Side-chain variants of a minibinder against DsrE

The starting design was a helical minibinder of 76 residues, modelled with its first two helices and the loop between them lying against the sulfur reduction protein DsrE. Every structure and every statement about binding here comes from computation, and none from measurement.

Target sequence: MAKILVMLITGKENINTQMVSFNFAVNLVRNANATVEFLFLGRGVEAADKRHKNSPQFQEQIESLKNSGIPVKICKVSMAAEGMSQNDIFPDIEMVLGGVETNNRIGEGYSVITF

Starting binder sequence: SLTKNELKILLGEILSVVRTKDLTPEQRQSTIDLAIETMREAGGTSYDGLVRAFEAIKTNAELEAATEELLEILNQ

Structure prediction before any mutation:
């Protein structure tokens, strides 16, 4: 059974890719019974910003991840680089050191798929 | 409980960011604050000299240089 870290690095310049990443992660859990974690990194952290004009759609997708049992995490360095604080992001997203998180998951046998 | 290796990974991420993005003063300050917080979590007062160096940073070039220097020190 696969262990997959789905990493979103694409910003709001391509919302379709962002939405694909959410649907891909949920589908892996629902239809492949994979172990999945989700990480916002780089400009991808923009998808977790509740101030975004499209934020209801992103909130719905992030709730779908959580309802599927997928841990949702966000890179602290990427947030700082994009001028985001904890108060700017949707609730119940764990702030992590993205490189540390990725290194630990690879050490646990996860494959990384980047959008 | 943050390890030295975890601090090194964070600093590598900061270095990558400052090399590829022209940070605004606010984004730069948020990045500096994160580095300082992480240094204190990793070593308490052991990094106080480097914390002071980071507190003095005023430009993106200074942030890049300070981050490179700290990584070199940690890799010795």
């Amino acid at each position: 059974m696969a262990k997959i870290l789905v990493m979103l690095i694409t910003g709001k310049e391509n919302i379709n890719t962002q939405m694909v990443s959410f649907n891909f992660a949920v589908n892996l859990v629902r239809n492949a019974n994979a172990t999945v974690e989700f990480l916002f990194l780089g400009r991808g952290v923009e998808a977790a910003d509740k101030r975004h004009k499209n934020s209801p759609q992103f909130q719905e997708q992030i709730e779908s991840l959580k309802n599927s049992g997928i841990p949702v995490k966000i890179c602290k360095v990427s947030m700082a680089a994009e001028g985001m604080s904890q108060n700017d992001i949707f609730p119940d997203i764990e702030m992590v050191l993205g490189g540390v998180e990725t290194n630990n998951r690879i050490g646990e046998g996860y494959s990384v798929i980047t959008f | 409980s943050l390890t030295k290796n975890e601090l090194k990974i964070l600093l590598g991420e900061i270095l990558s960011v400052v090399r590829t993005k022209d940070l605004t003063p606010e984004q730069r300050q948020s990045t500096i604050d994160l580095a300082i917080e992480t240094m204190r979590e990793a070593g308490g007062t052991s990094y106080d000299g480097l914390v002071r160096a980071f507190e003095a940073i005023k430009t993106n070039a200074e942030l890049e240089a300070a981050t490179e220097e700290l990584l070199e020190i940690l890799n010795q």

Residues belong to the binder unless marked as the target's. On helix 1, E6 and I9 rested against target V100, with I9 also reaching target G99. L10, E13 and I14 gathered around target V77, and E13 made a hydrogen bond to the backbone of target G99. V17 and the loop residues K21 and L23 met target A81, while K21 formed a salt bridge with target E82. On helix 2, Q27 lay against target A81 and E82 and hydrogen-bonded to the backbone of the former, S30 touched target A80, and L34 leaned on target K76 and V77. Each candidate was made from and compared with the reference, meaning the best design up to that point.

Candidate 1. E6D shortened the helix 1 glutamate that rested on target V100. The change was predicted to strengthen binding, and this candidate became the reference. D6 still touched target V100, and new contacts joined L2 to target L97 and I9 to target N103, although L10 and I14 drew away from target V77. Aspartate carries the same charge with one less methylene, so the shorter side chain may simply have fitted better beside the valine.

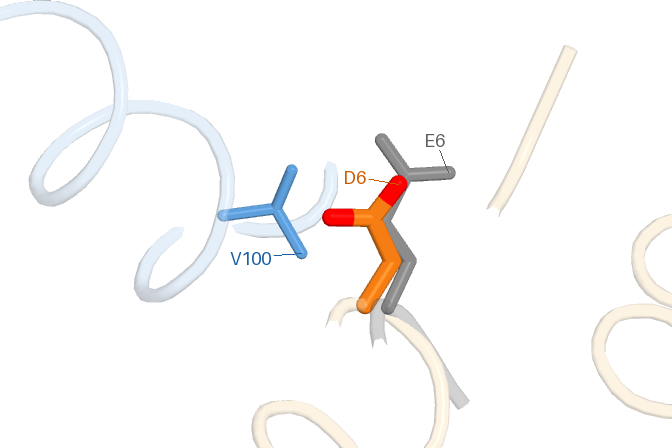
E6D beside target V100, with the old side chain gray, the new one orange and the target's residues blue. Dashes in these pictures mark polar contacts in a single prediction; the text follows the consensus of the predictions, so the two can differ.

Candidate 2. N5Q lengthened a helix 1 amide that only grazed target N103. Computed binding stayed about level, and the reference was kept. Q5 was just as peripheral as the asparagine had been. I9 lost its contact with target N103 at no evident cost, which suggested that this contact counted for little alone.

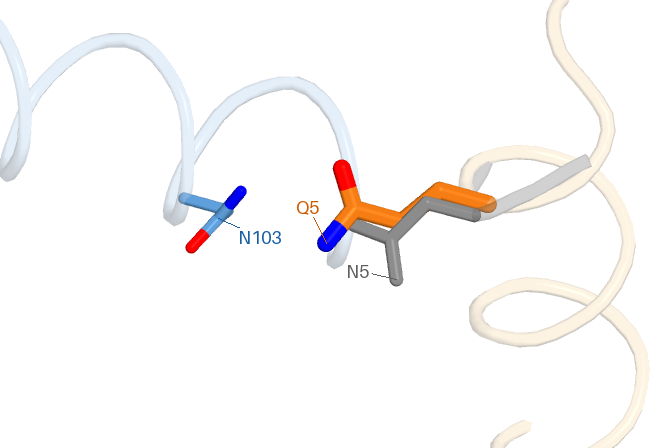
N5Q shown with target N103.

Candidate 3. D6V put a branched hydrophobic residue in place of the aspartate next to target V100. Computed binding went down sharply, so D6 stayed. V6 still met target V100, but L2 parted from target L97 and I9 from target N103. Pairing two valines might look attractive, yet the loss of charge, or branching so close to the helix backbone, may have unsettled this end of the interface.

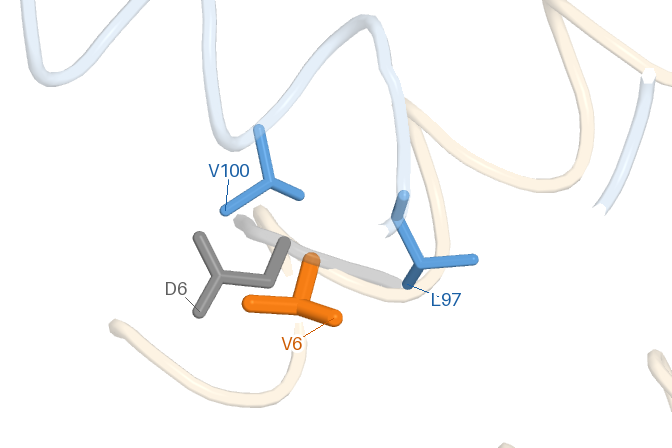
D6V shown with target L97 and V100.

Candidate 4. E13L replaced the helix 1 glutamate that lay against target V77 and hydrogen-bonded to the backbone of target G99. It was predicted to be very harmful and was dropped. L13 preserved the contact with target V77, but the hydrogen bond was gone. A leucine side chain cannot accept a bond from a backbone NH, so the likely cost was leaving that target group without its partner.

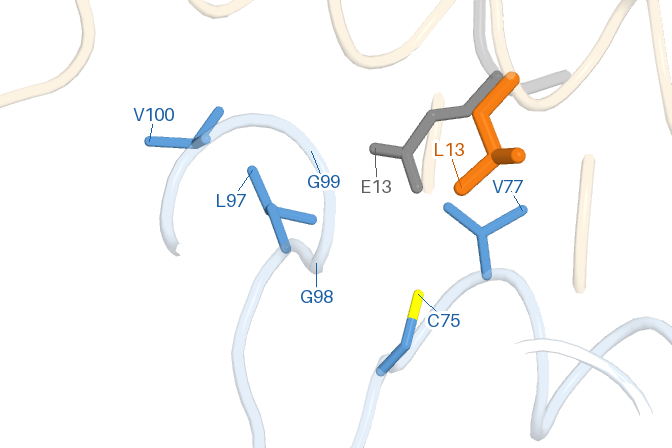
E13L among target C75, V77 and L97 through V100.

Candidate 5. I9Y/L34F introduced aromatic rings on both contacting helices. I9 had touched target G99, V100 and N103, and L34 had touched target K76, V77 and, in this reference, L97. The pair was predicted to weaken binding greatly and was not kept. The binder could no longer be placed reliably on the target, so no new contacts could be read. The rings may have been too bulky, but neither change could be blamed separately.

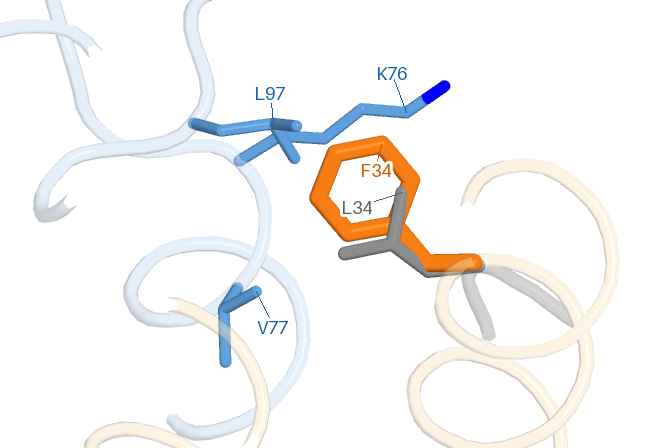
The L34F change of I9Y/L34F, with target K76, V77 and L97.

Candidate 6. Q27V removed the helix 2 glutamine that touched target A81 and hydrogen-bonded to its backbone. Computed binding fell far below that of the reference, which was retained. The modelled complex was too uncertain to interpret. Valine has neither the reach nor the amide of glutamine, making loss of the backbone bond a plausible cause.

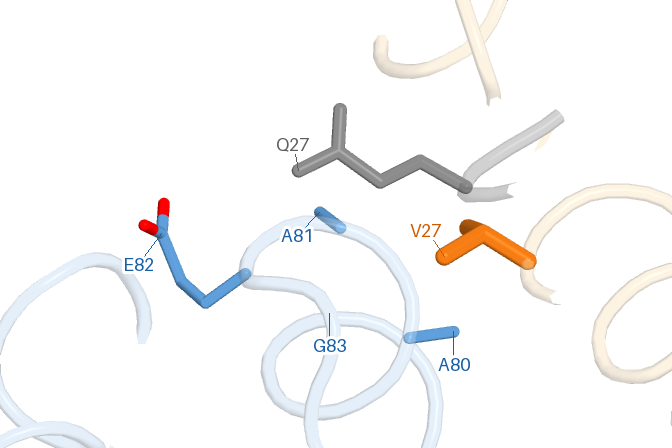
Q27V near target A80, A81, E82 and G83.

Candidate 7. E13Y placed a large aromatic residue where glutamate met target V77 and the backbone of target G99. The prediction was for much weaker binding, and E13 remained. No dependable arrangement of the two proteins emerged. Tyrosine can form hydrogen bonds, but its rigid ring probably could not fit while presenting a hydroxyl where the carboxylate had been.

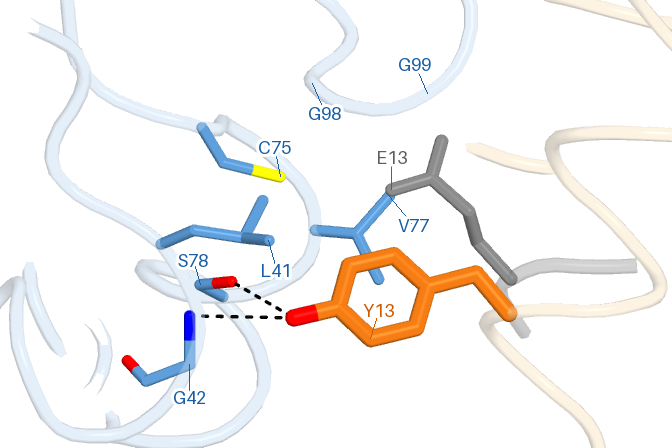
E13Y with nearby target residues, including L41, C75, V77 and G99.

Candidate 8. L70S exchanged a leucine on helix 4, which had no sustained contact with the target, for a small polar residue. This was predicted to be helpful, and the reference now carried E6D/L70S. S70 also stayed clear of the target. An indirect effect on the binder's own helices was possible, but the contacts did not explain the gain.

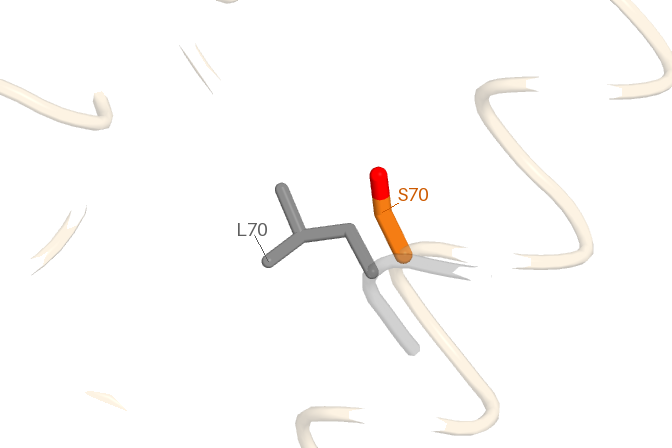
L70S, with no target residue close enough to be drawn.

Candidate 9. Q27T substituted a short polar side chain for the glutamine bonded to the backbone of target A81. Computed binding went down, and the change was set aside. T27 only brushed target A80, A81 and G83, while V17 came off target A81 and S30 off target A80. In exchange, T31 bonded to the backbone of target A81, L10 reached target L97 and I14 met target V77. These additions apparently could not replace glutamine, whose length and amide both threonine and valine lack.

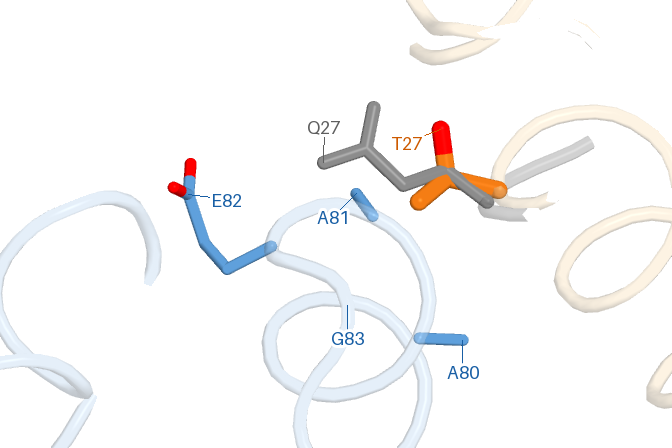
Q27T near target A80, A81, E82 and G83.

Candidate 10. S30A/S46K altered a helix 2 serine that touched target A80 and a helix 3 serine with no lasting target contact. Together the changes were predicted to strengthen binding, and both joined the reference. A30 sat against target A80, while K46 remained outside the interface. Alanine favors helices and suits a neighboring methyl group, and lysine might have acted through overall charge or helix stability. This candidate could not show how the benefit was divided.

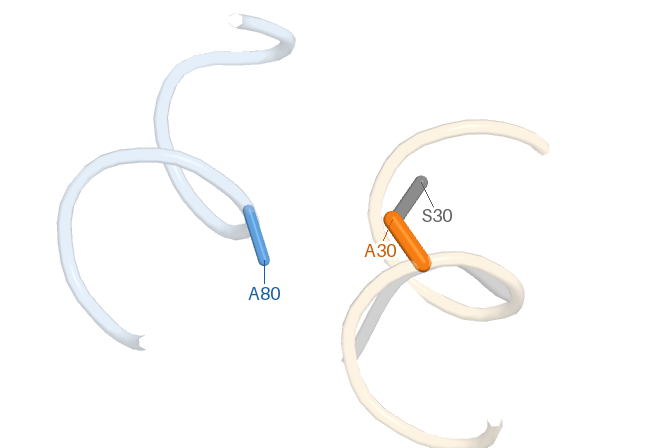
The S30A change of S30A/S46K, beside target A80.

Candidate 11. E13D shortened the acid that touched target V77 and bonded to the backbone of target G99. It was predicted to be harmless but offered no clear gain, so the reference kept E13. D13 held the hydrogen bond, although neither it nor L10 now rested on target V77. Leucine had done the reverse, keeping the packing and losing the bond. The comparison pointed to the carboxylate and its backbone bond as the important features here.

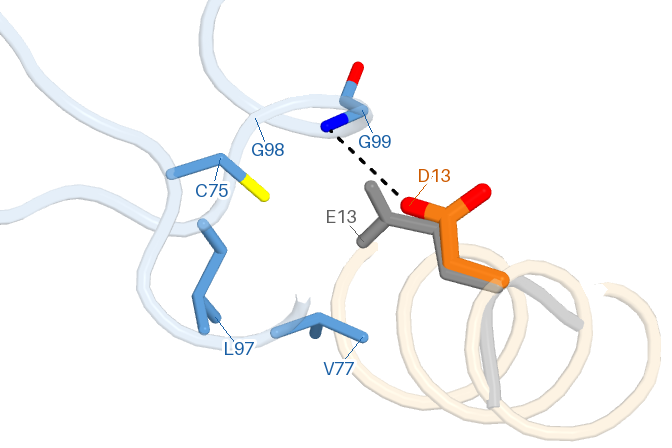
E13D among target C75, V77, L97, G98 and G99.

Candidate 12. L23P put proline in the loop between helices 1 and 2, where leucine lay against target A81. A large drop in computed binding followed, and L23 was retained. P23 made no consistent contact with the target, though L34 picked up target L97. Losing the leucine's nonpolar contact probably mattered, and proline's restricted backbone may also have strained the loop.

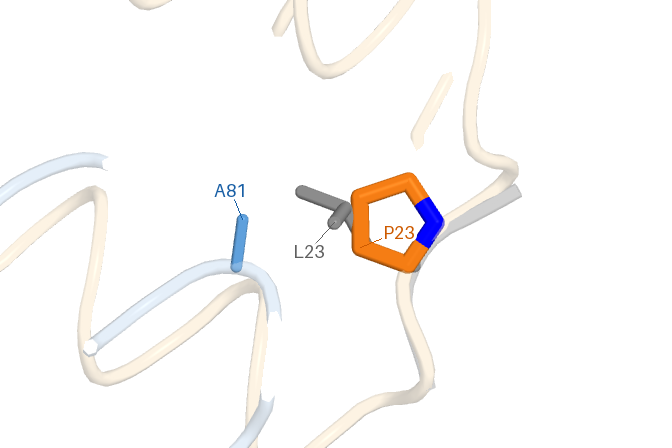
L23P shown with target A81.

Candidate 13. D6E restored the starting glutamate where aspartate touched target V100. The reversal was predicted to weaken binding and was not adopted. E6 still met target V100, and I14 regained target V77. No contact was lost, so the contacts alone did not account for the result, but it agreed with candidate 1 in favoring the shorter acid.

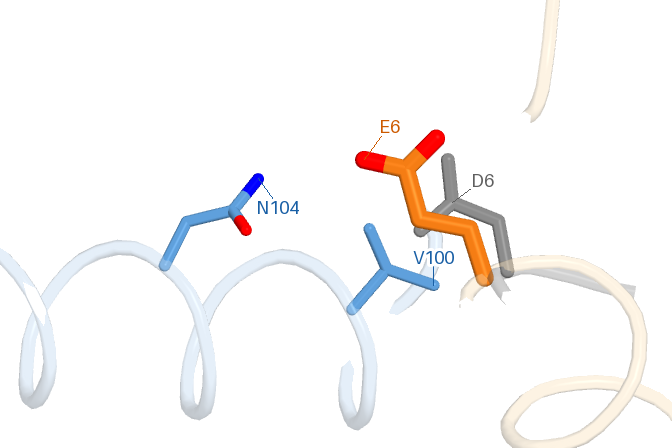
D6E shown with target V100 and N104.

Candidate 14. I9T set a smaller, more polar residue where isoleucine spanned target G99, V100 and N103. This was predicted to be harmful, and I9 stayed. T9 kept target G99 and V100 but fell short of target N103. Since candidate 2 had lost that same contact without penalty, poorer hydrophobic coverage of the glycine and valine was the likelier reason.

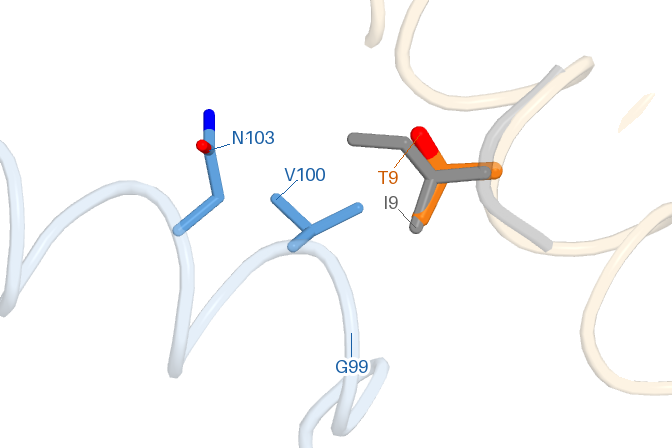
I9T beside target G99, V100 and N103.

Candidate 15. L23E replaced the loop leucine on target A81 with an acid. Computed binding declined, leaving the reference as it was. E23 only skimmed target A80 and A81, whose methyl groups offer a carboxylate little. Taken with the proline result, this suggested that the position needed a nonpolar side chain long enough to reach the target.

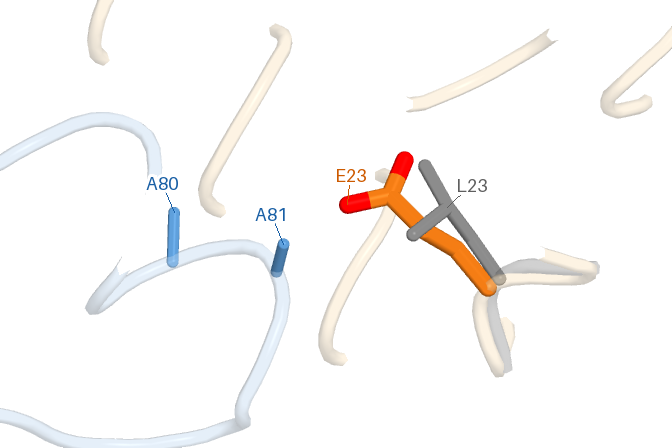
L23E near target A80 and A81.

Candidate 16. D6E/K46A lengthened the acid on target V100 and removed the helix 3 lysine, which lay outside the interface. The combination was predicted to weaken binding severely, and neither change was kept. E6 stayed on target V100, and A46 made no stable contact. L10 shifted from target V77 to target L97, I14 met target V77, and T31 bonded to the backbone of target A81, while V17 and A30 lost target A81 and A80, respectively. The drop exceeded that for D6E alone, hinting that K46 helped indirectly, at least alongside E6.

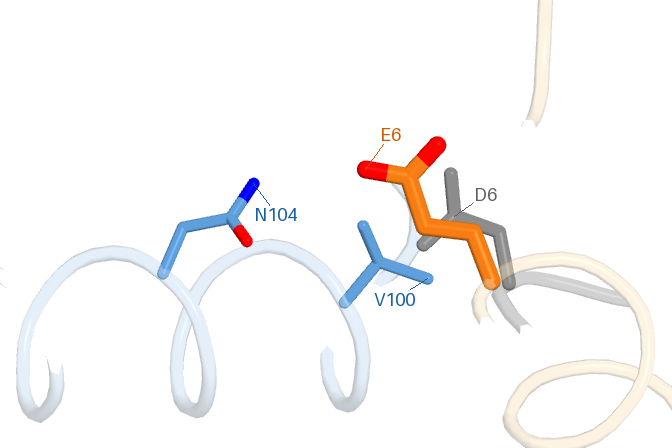
The D6E change of D6E/K46A, with target V100 and N104.

Candidate 17. L2Q/E13M changed the leucine near the N terminus that touched target L97 and the glutamate that engaged target V77 and the backbone of target G99. Computed binding went down steeply, and the reference stood. Q2 merely grazed target N104, M13 made only faint contacts with target L41, C75, V77, G98 and G99, and I9 lost target N103. The missing backbone bond fitted the pattern at position 13, although L2Q could have added to the cost.

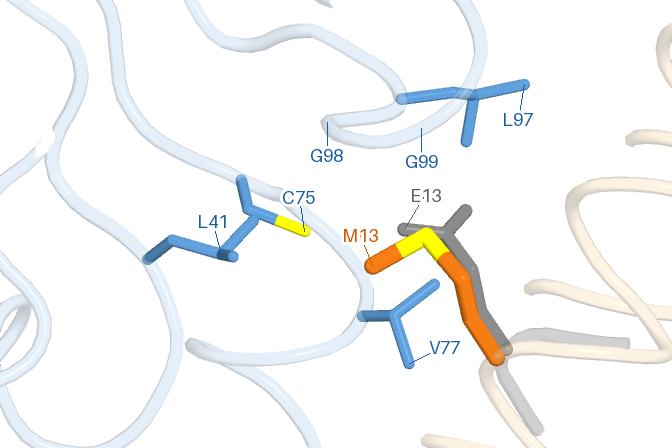
The E13M change of L2Q/E13M, among target L41, C75, V77, L97, G98 and G99.

The best design overall was candidate 10, which carried E6D/S30A/S46K/L70S. It was predicted to bind far better than the starting design, and its interface was modelled with confidence.

Final binder sequence: SLTKNDLKILLGEILSVVRTKDLTPEQRQATIDLAIETMREAGGTKYDGLVRAFEAIKTNAELEAATEESLEILNQ

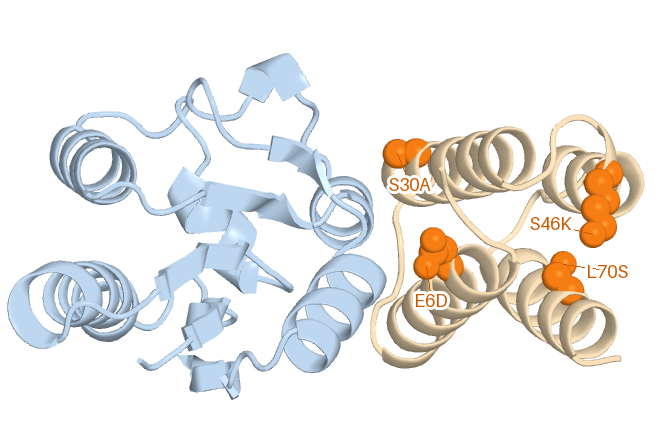
The whole final complex, with the target pale blue, the binder pale orange and the side chains that differ from the start as orange spheres.

On this face of DsrE, the predictions favor a binder that covers small nonpolar side chains and supplies hydrogen bonds to exposed backbone. Position 13 calls for an acid, either glutamate or aspartate, to meet the backbone of target G99. Position 27 calls for glutamine to reach the backbone of target A81. Beside target V100, aspartate is preferred at position 6 over glutamate and especially over valine.

Around these polar residues, the predictions favor hydrophobic I9 over target G99 and V100, and L23 against target A81. The best model also places L2 on target L97, L10 and L34 on target V77, V17 on target A81 and A30 on target A80, with K21 paired to target E82, though none of these was tested alone. Away from the interface, S70 and possibly K46 are favored for reasons the contacts leave open. The changes to avoid, by these predictions, are nonpolar or aromatic residues at 13, short branched residues at 27, proline or glutamate at 23, threonine at 9, and aromatic rings at 9 and 34 together.